# Designing an antibody Fv against an antitoxin Xre/MbcA/ParS-like toxin-binding domain-containing protein

Target sequence: MKPSPFSTVPEMDALEFGYGPSFNARKVAEWMELDKKEVSRISAVAPASVRYDDHIPRAVRDRLEEIGSIANLVAQVFNGDVGKTALWFRASNPMLGDVSPRDMVRLGRHEKLRKSIRSAMASKVQLQTAP

Starting binder, with heavy (HC) and light (LC) chains each numbered sequentially: VH: EVQLQQSGPELVKPGASVKVSCKASGYTFTGYVMYWVKQSHGKSLEWIGYINPDDGETSYNQKFKGKATLTVDKSSSTAFMHLNSLTSEDSAVYYCARSEIFGLPAAYYWGQGTSVTVSS VL: DIVLTQSPASLAVSLGQRATISCKASQSYNGDGARLLNWYQQKPGQPPKLLIYAASYRGSAIPARFSGSGSGTDFTLNIHPVQEEDAATYYCQQTRNTVVTFGGGTKLEIK

Co-folded model of the target and the binder:
Amino acid sequence: MKPSPFSTVPEMDALEFGYGPSFNARKVAEWMELDKKEVSRISAVAPASVRYDDHIPRAVRDRLEEIGSIANLVAQVFNGDVGKTALWFRASNPMLGDVSPRDMVRLGRHEKLRKSIRSAMASKVQLQTAP
Amino acid sequence: EVQLQQSGPELVKPGASVKVSCKASGYTFTGYVMYWVKQSHGKSLEWIGYINPDDGETSYNQKFKGKATLTVDKSSSTAFMHLNSLTSEDSAVYYCARSEIFGLPAAYYWGQGTSVTVSS
Amino acid sequence: DIVLTQSPASLAVSLGQRATISCKASQSYNGDGARLLNWYQQKPGQPPKLLIYAASYRGSAIPARFSGSGSGTDFTLNIHPVQEEDAATYYCQQTRNTVVTFGGGTKLEIK
């Protein structure tokens, strides 16, 4: 059985988004290639309210933290390989109905994406066999 | 480990149907898409379609719509491909295949192939 | 639809030398999705084996002598140094749309 089969928090910040006071919301949005209109939509805030500085709305920060957590979880599956993680988010995925994970985020479906990731992790015998 | 065991060779007459099976083991069957691929003798590979075994949703290459039907049986961890109205052009080796990680569209695990020969 | 053209159709390479196989897509893709170009090896009587996915990533347990490169419409598989067990047919495959397309194959022989 898996040591932590259903963790919703990654063990490492492989993508270097930061934690707590050091969390870099802008880096998450840029890594996911989300423009301010998309961030507005997925955070349910007005477009003019989208900002990533000390005045970041709580809804924007919380949503980008959730998205960054999902990305780091996938990076953990790929043993910290940033390139494979980025590719996985950009590629159409048949298990997601032929949309990419990034497009699921753009459509505001990050929780459905997290559930799909959790299910895939739970159903997998430990991925890290040697090498 | 991960294995895809296909049913044995089929020798059939034109106009008949055939059902090829692909039994999966060594992984959680419903967590990965199953692809089906055709290879005629001495020719390249052709994608037929895929099936999501969790919900049964399929996607077909347009060339194979009406020719191939993909299904799964979750309780036996088995995928099936049904070919109807066989002609000599359907003679080929047919493979099932699965991706390695998170459904990335690259087929890492392959069945051994099932030879289908359509002859009078 | 995208056609993948492989070249050469066959080649013979001396043991220890470099084999270079080309795959050319009929259309460039500049959209915001990823082009996934994969390479497979197939020996007679065996299923295909994934070598390279997404142009340049080696599949699990694939030796470093296999490398892939390229972007846009032009992709290359390199095998160096070529070993006897590398005699096979090599196929490229793209996955950019809902339909998967394979190249026609390149047969590698060892001189």

All structures and binding effects here are predicted by computation, not measured in a laboratory.

## Round 1

HC Y32 (CDR-H1) grazes target M95 and K124, LC L36 (CDR-L1) packs against target L87 and A91, and LC Y57 (CDR-L2) against target K84. What follows from Y to K at HC position 32, L to M at LC position 36 and Y to L at LC position 57?

Prediction: The modelled interface deteriorates sharply, leaving no reliable pose. Losing two aromatic rings may matter, but no mutation is isolated.

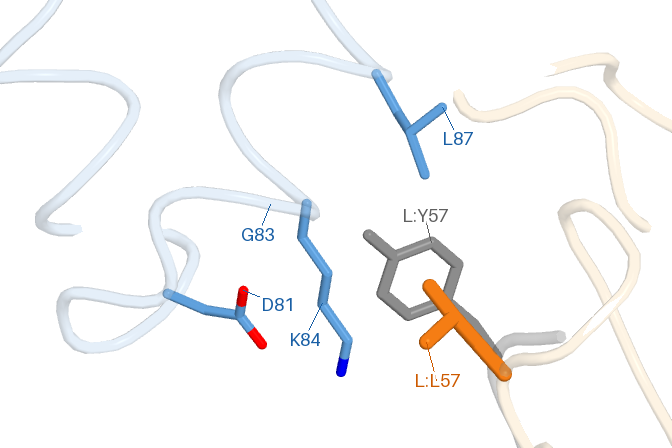
LC Y to L at position 57 near target K84 and L87, with the old side chain gray, the new orange and target residues blue. The close-ups each come from a single predicted structure, whose polar contacts are dashed; a bond that most other predictions lack is treated as absent in the text.

## Round 2

HC Y50 (CDR-H2) lies against target P94 and hydrogen-bonds to D98. What if Y to L at HC position 50 accompanies L to N at LC position 36, beside target L87 and A91?

Prediction: Predicted affinity is far lower, and placement is uncertain. Leucine cannot hydrogen-bond to D98, and asparagine probably suits the nonpolar patch poorly.

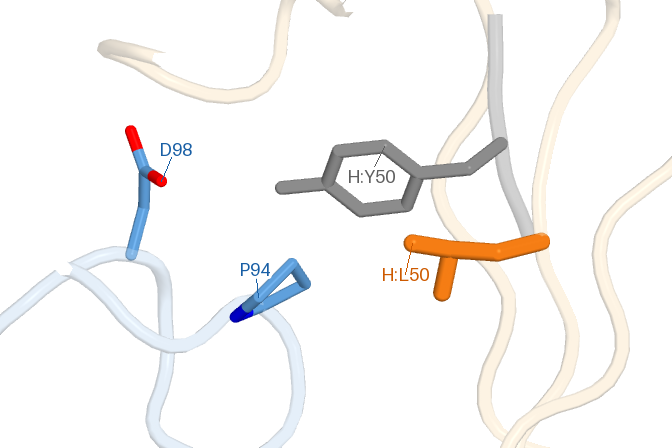
HC Y to L at position 50, with target P94 and D98.

## Round 3

LC L36 meets target L87 and A91, while LC T98 (CDR-L3) brushes target D98. How do L to Y at position 36 and T to H at position 98 fare?

Prediction: Predicted affinity decreases, with no dependable pose. The larger rings may crowd the site.

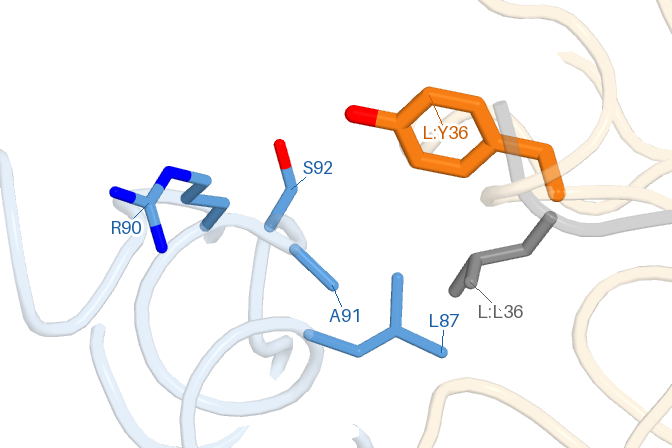
LC L to Y at position 36, with target L87, R90, A91 and S92.

## Round 4

HC T28 (CDR-H1) skims target S123, HC N52 (CDR-H2) contacts target M95, and LC framework Y53 packs against and hydrogen-bonds to target K84. What about T to E at HC position 28, N to T at HC position 52 and Y to I at LC position 53?

Prediction: Predicted affinity decreases steeply, and no convincing pose emerges. Isoleucine's lack of a hydroxyl for K84 is one possible cause.

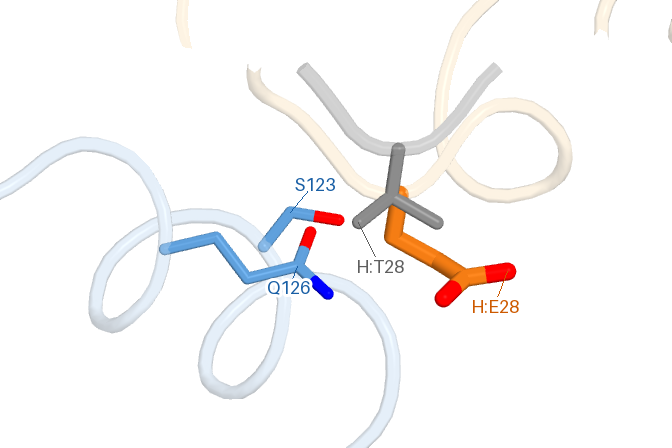
HC T to E at position 28, with target S123 and Q126.

## Round 5

HC F102 (CDR-H3) nestles among target V77, F78, W88, I117, A120 and M121. What happens with F to D at position 102, plus Y to F at HC position 50, which bonds to target D98?

Prediction: The modelled interface deteriorates greatly, without a trustworthy pose. Burying a charge in this hydrophobic pocket is probably costly, and position 50 also loses its hydroxyl.

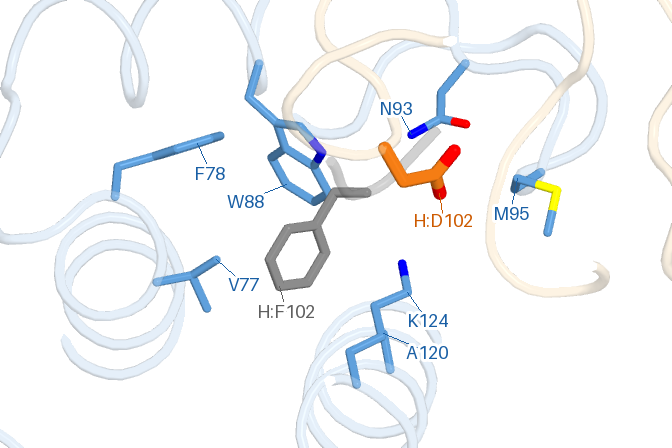
HC F to D at position 102, with target residues including V77, F78 and W88.

## Round 6

HC E57 (CDR-H2) has no lasting contact, and HC L104 (CDR-H3) rests on target W88. What comes of E to R at position 57 and L to F at position 104?

Prediction: Predicted affinity increases, and this design becomes the parent. HC R57 forms a salt bridge with target D98, while HC F104 spans target K84, L87 and W88. Complementary charge and broader helix coverage may both contribute.

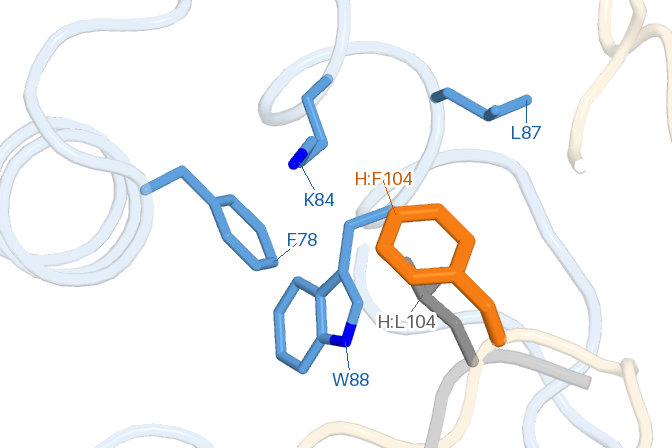
HC L to F at position 104, with target F78, K84, L87 and W88.

## Round 7

LC Y53 hydrogen-bonds to target K84, and LC Y57 leans on it. What is the effect of Y to K at position 53 and Y to T at position 57?

Prediction: Predicted affinity is lower. LC K53 finds no stable partner, and LC T57 only grazes K84. Like charges may repel, and threonine offers little packing surface.

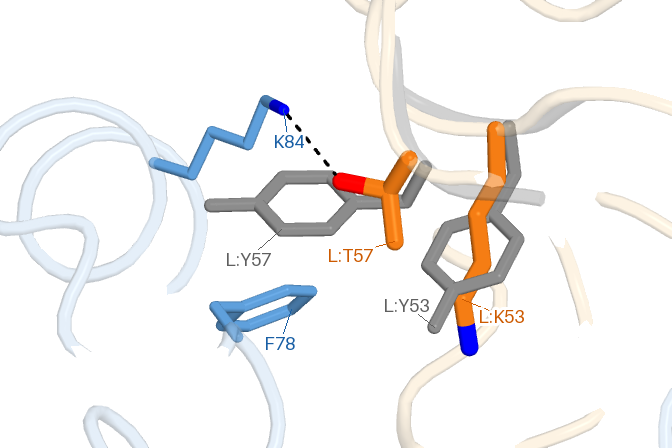
LC Y to K at position 53 and Y to T at position 57 near target F78 and K84, with the old binder overlaid on the new pose.

## Round 8

HC T30 (CDR-H1) brushes target M95, and HC F104 covers target K84, L87 and W88. Where do T to Y at position 30 and F to V at position 104 lead?

Prediction: The modelled interface deteriorates. HC Y30 adds no packing and HC V104 scarcely reaches W88, suggesting valine is too short. A new backbone hydrogen bond between LC A34 and target R90 does not compensate.

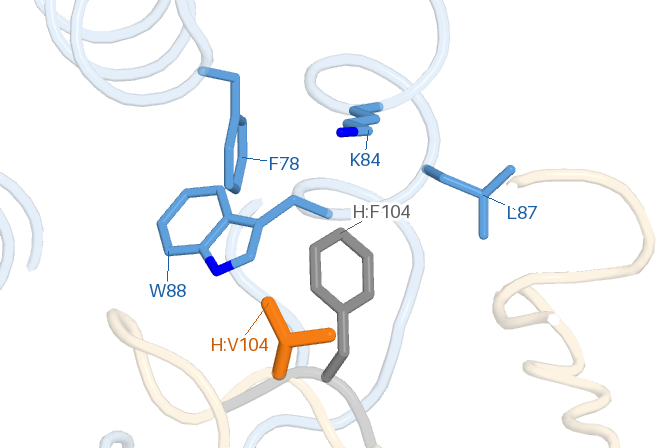
HC F to V at position 104, with target F78, K84, L87 and W88.

## Round 9

HC G103 (CDR-H3) skims target N93 and P94, and LC N97 (CDR-L3) skims target S92. What results from G to K at HC position 103 and N to S at LC position 97?

Prediction: Predicted affinity is much lower. Neither new residue holds a contact, though some form elsewhere. The contacts do not explain this loss; glycine may permit a loop shape that lysine disfavors.

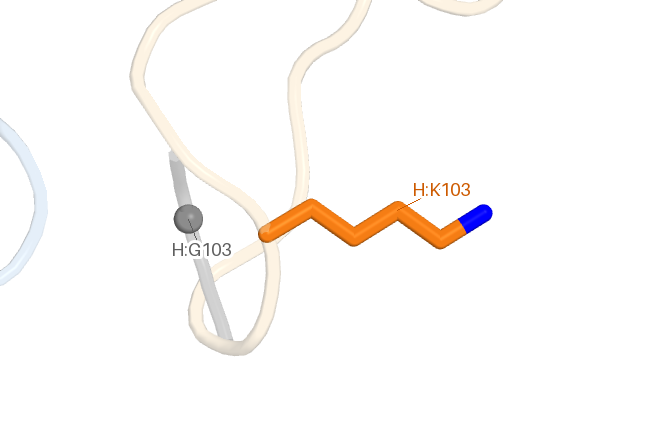
HC G to K at position 103, with the old binder overlaid on the new pose and no target residue close enough to show.

## Round 10

In CDR-H3, HC S99 has no steady contact and HC I101 just reaches target K124. What do S to I at position 99 and I to F at position 101 bring?

Prediction: Predicted affinity increases greatly, giving a new parent. HC F101 packs among target W88, N93, M95, L96, S116, I117 and A120, and its backbone hydrogen-bonds to W88 and N93. The ring likely fills a largely hydrophobic cleft between loop and helices. HC I99 makes no lasting contact.

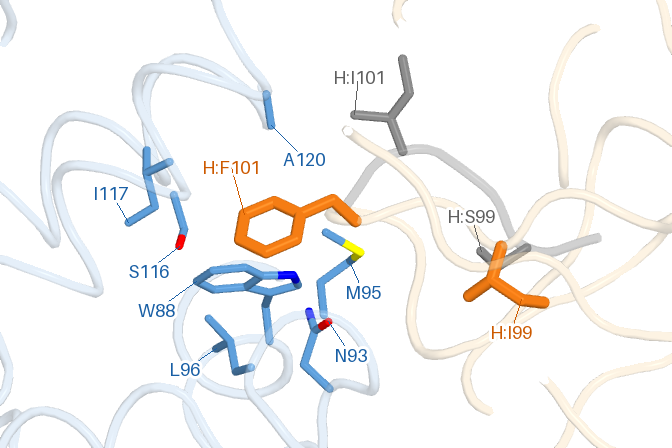
HC S to I at position 99 and I to F at position 101, with target residues including W88, M95 and I117.

## Round 11

HC T28 grazes target S123 and Q126, while HC F101 occupies the cleft beside target W88. How does the parent respond to T to I at position 28 and F to I at position 101?

Prediction: Predicted affinity decreases. HC I28 has no steady partner, and HC I101 retains only M95 packing and the backbone bond to W88. This supports the ring's importance, although two positions change.

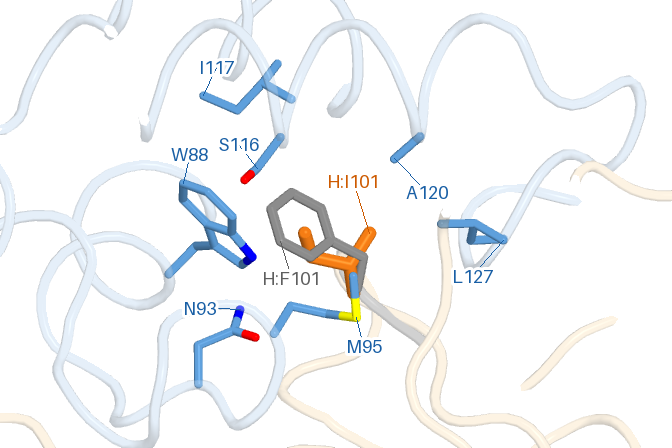
HC F to I at position 101, with target residues including W88, N93 and M95.

## Round 12

HC G31 (CDR-H1) brushes target M95, HC Y50 contacts target P94 and D98, and LC R58 (CDR-L2) has no stable contact. What follows from G to S at HC position 31, Y to K at HC position 50 and R to P at LC position 58?

Prediction: The modelled interface improves, and all three mutations carry forward. In a shifted pose, HC K50 forms a salt bridge with target D98, HC S31 hydrogen-bonds to target S119, and HC Y32 bonds to the backbone of target A120. These polar pairings plausibly help; LC P58 still has no partner.

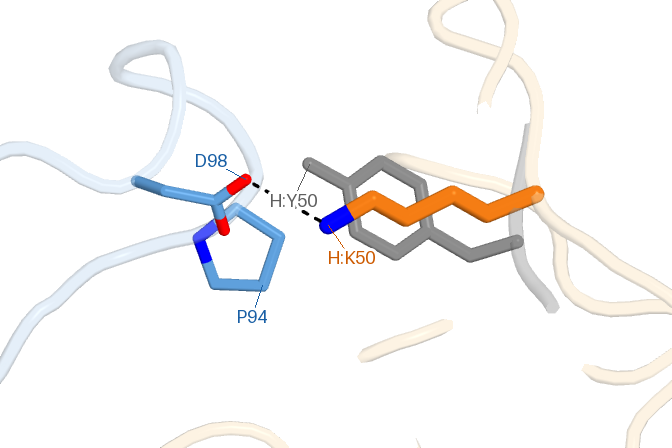
HC Y to K at position 50, with target P94 and D98.

## Round 13

HC Y35 (CDR-H1) skims target P94, and HC F102 fills the hydrophobic pocket. What about Y to V at position 35 and F to L at position 102?

Prediction: Predicted affinity is lower. HC V35 loses contact. HC L102 keeps target I117, A120 and M121 but misses V77, F78 and W88, and neighboring HC F101 and F104 lose contacts too. Leucine probably underfills the pocket.

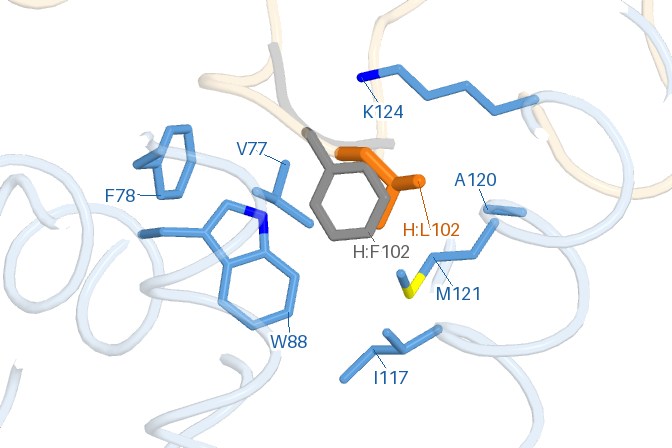
HC F to L at position 102, with target residues including V77, F78 and W88.

## Round 14

HC Y27 (CDR-H1) rests on target S123, HC F102 sits in its pocket, and HC F104 covers target K84, L87 and W88. How do Y to F at position 27, F to W at position 102 and F to V at position 104 fare?

Prediction: The modelled interface deteriorates. HC W102 additionally reaches target V74 and L127, but HC V104 keeps only L87 and HC F27 merely grazes target V125. The pose shifts, and HC Y32 releases target A120. These losses may outweigh the extra packing, so tryptophan's own effect is unresolved.

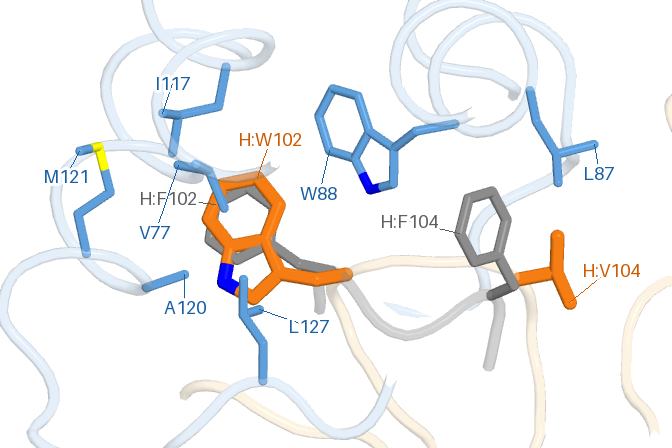
HC F to W at position 102 and F to V at position 104, with target residues including L87, W88 and L127.

## Round 15

HC Y32 packs against target A120 and S123, bonding to the A120 backbone. LC G31 (CDR-L1) has no steady contact, and LC T98 brushes target D98. What comes of Y to F at HC position 32, G to Y at LC position 31 and T to Y at LC position 98?

Prediction: Predicted affinity is essentially unchanged, so the parent stays. HC F32 loses the hydrogen bond but reaches target Q126, LC Y31 meets target R90, and LC Y98 packs against target D98. Gains and losses may cancel.

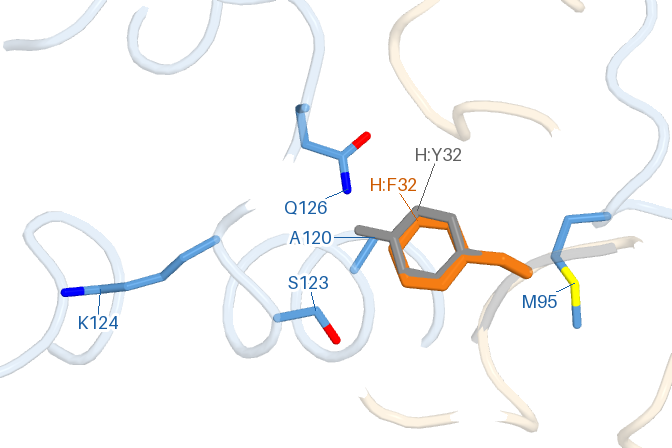
HC Y to F at position 32, with target residues including A120, S123 and Q126.

## Round 16

HC F101 and F102 both pack against target W88, I117 and A120. What happens with F to W at position 101 and F to H at position 102?

Prediction: Predicted affinity decreases sharply. The pose shifts, HC W101 lacks the backbone bonds to W88 and N93, and HC H102 only brushes W88. Tryptophan may be too bulky for the cleft, and histidine too polar for the pocket.

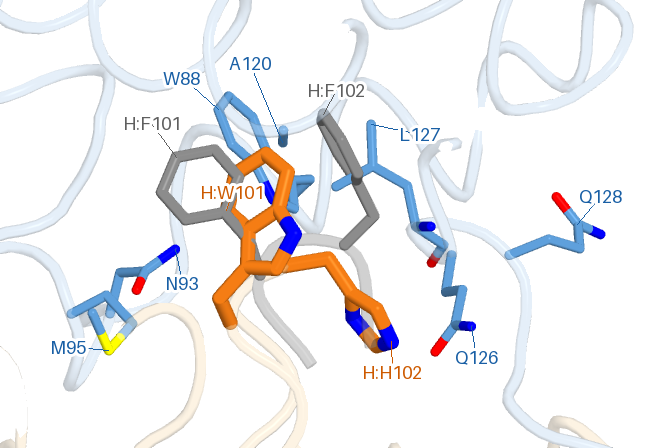
HC F to W at position 101 and F to H at position 102, with target residues including W88, N93 and A120.

## What the predictions favor

The best design comes from round 12 and retains the mutations of rounds 6 and 10. Its interface is confidently modelled, and its predicted affinity is far higher than the starting binder's.

Final sequences: VH: EVQLQQSGPELVKPGASVKVSCKASGYTFTSYVMYWVKQSHGKSLEWIGKINPDDGRTSYNQKFKGKATLTVDKSSSTAFMHLNSLTSEDSAVYYCARIEFFGFPAAYYWGQGTSVTVSS VL: DIVLTQSPASLAVSLGQRATISCKASQSYNGDGARLLNWYQQKPGQPPKLLIYAASYPGSAIPARFSGSGSGTDFTLNIHPVQEEDAATYYCQQTRNTVVTFGGGTKLEIK

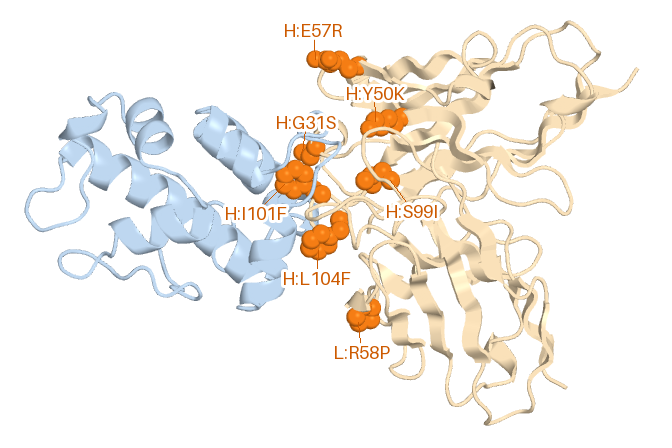
The final complex, with the target pale blue, the binder pale orange and mutated side chains as orange spheres.

The predictions favor phenylalanine at HC positions 101, 102 and 104, surrounding target W88 and covering the adjacent hydrophobic surface. Around this core, they favor positive charge near target D98, supplied by HC K50, and a small hydrogen-bonding residue at HC position 31 for target S119. Aromatics suit HC position 32, against target A120 and S123, and LC positions 53 and 57, beside target K84.

Because mutations come in groups, individual preferences remain inferences. The predictions argue against aliphatic replacements for the three phenylalanines, polar or charged residues at HC position 102, and lysine facing target K84. More tentatively, they favor leaving HC G103 and LC L36 unchanged.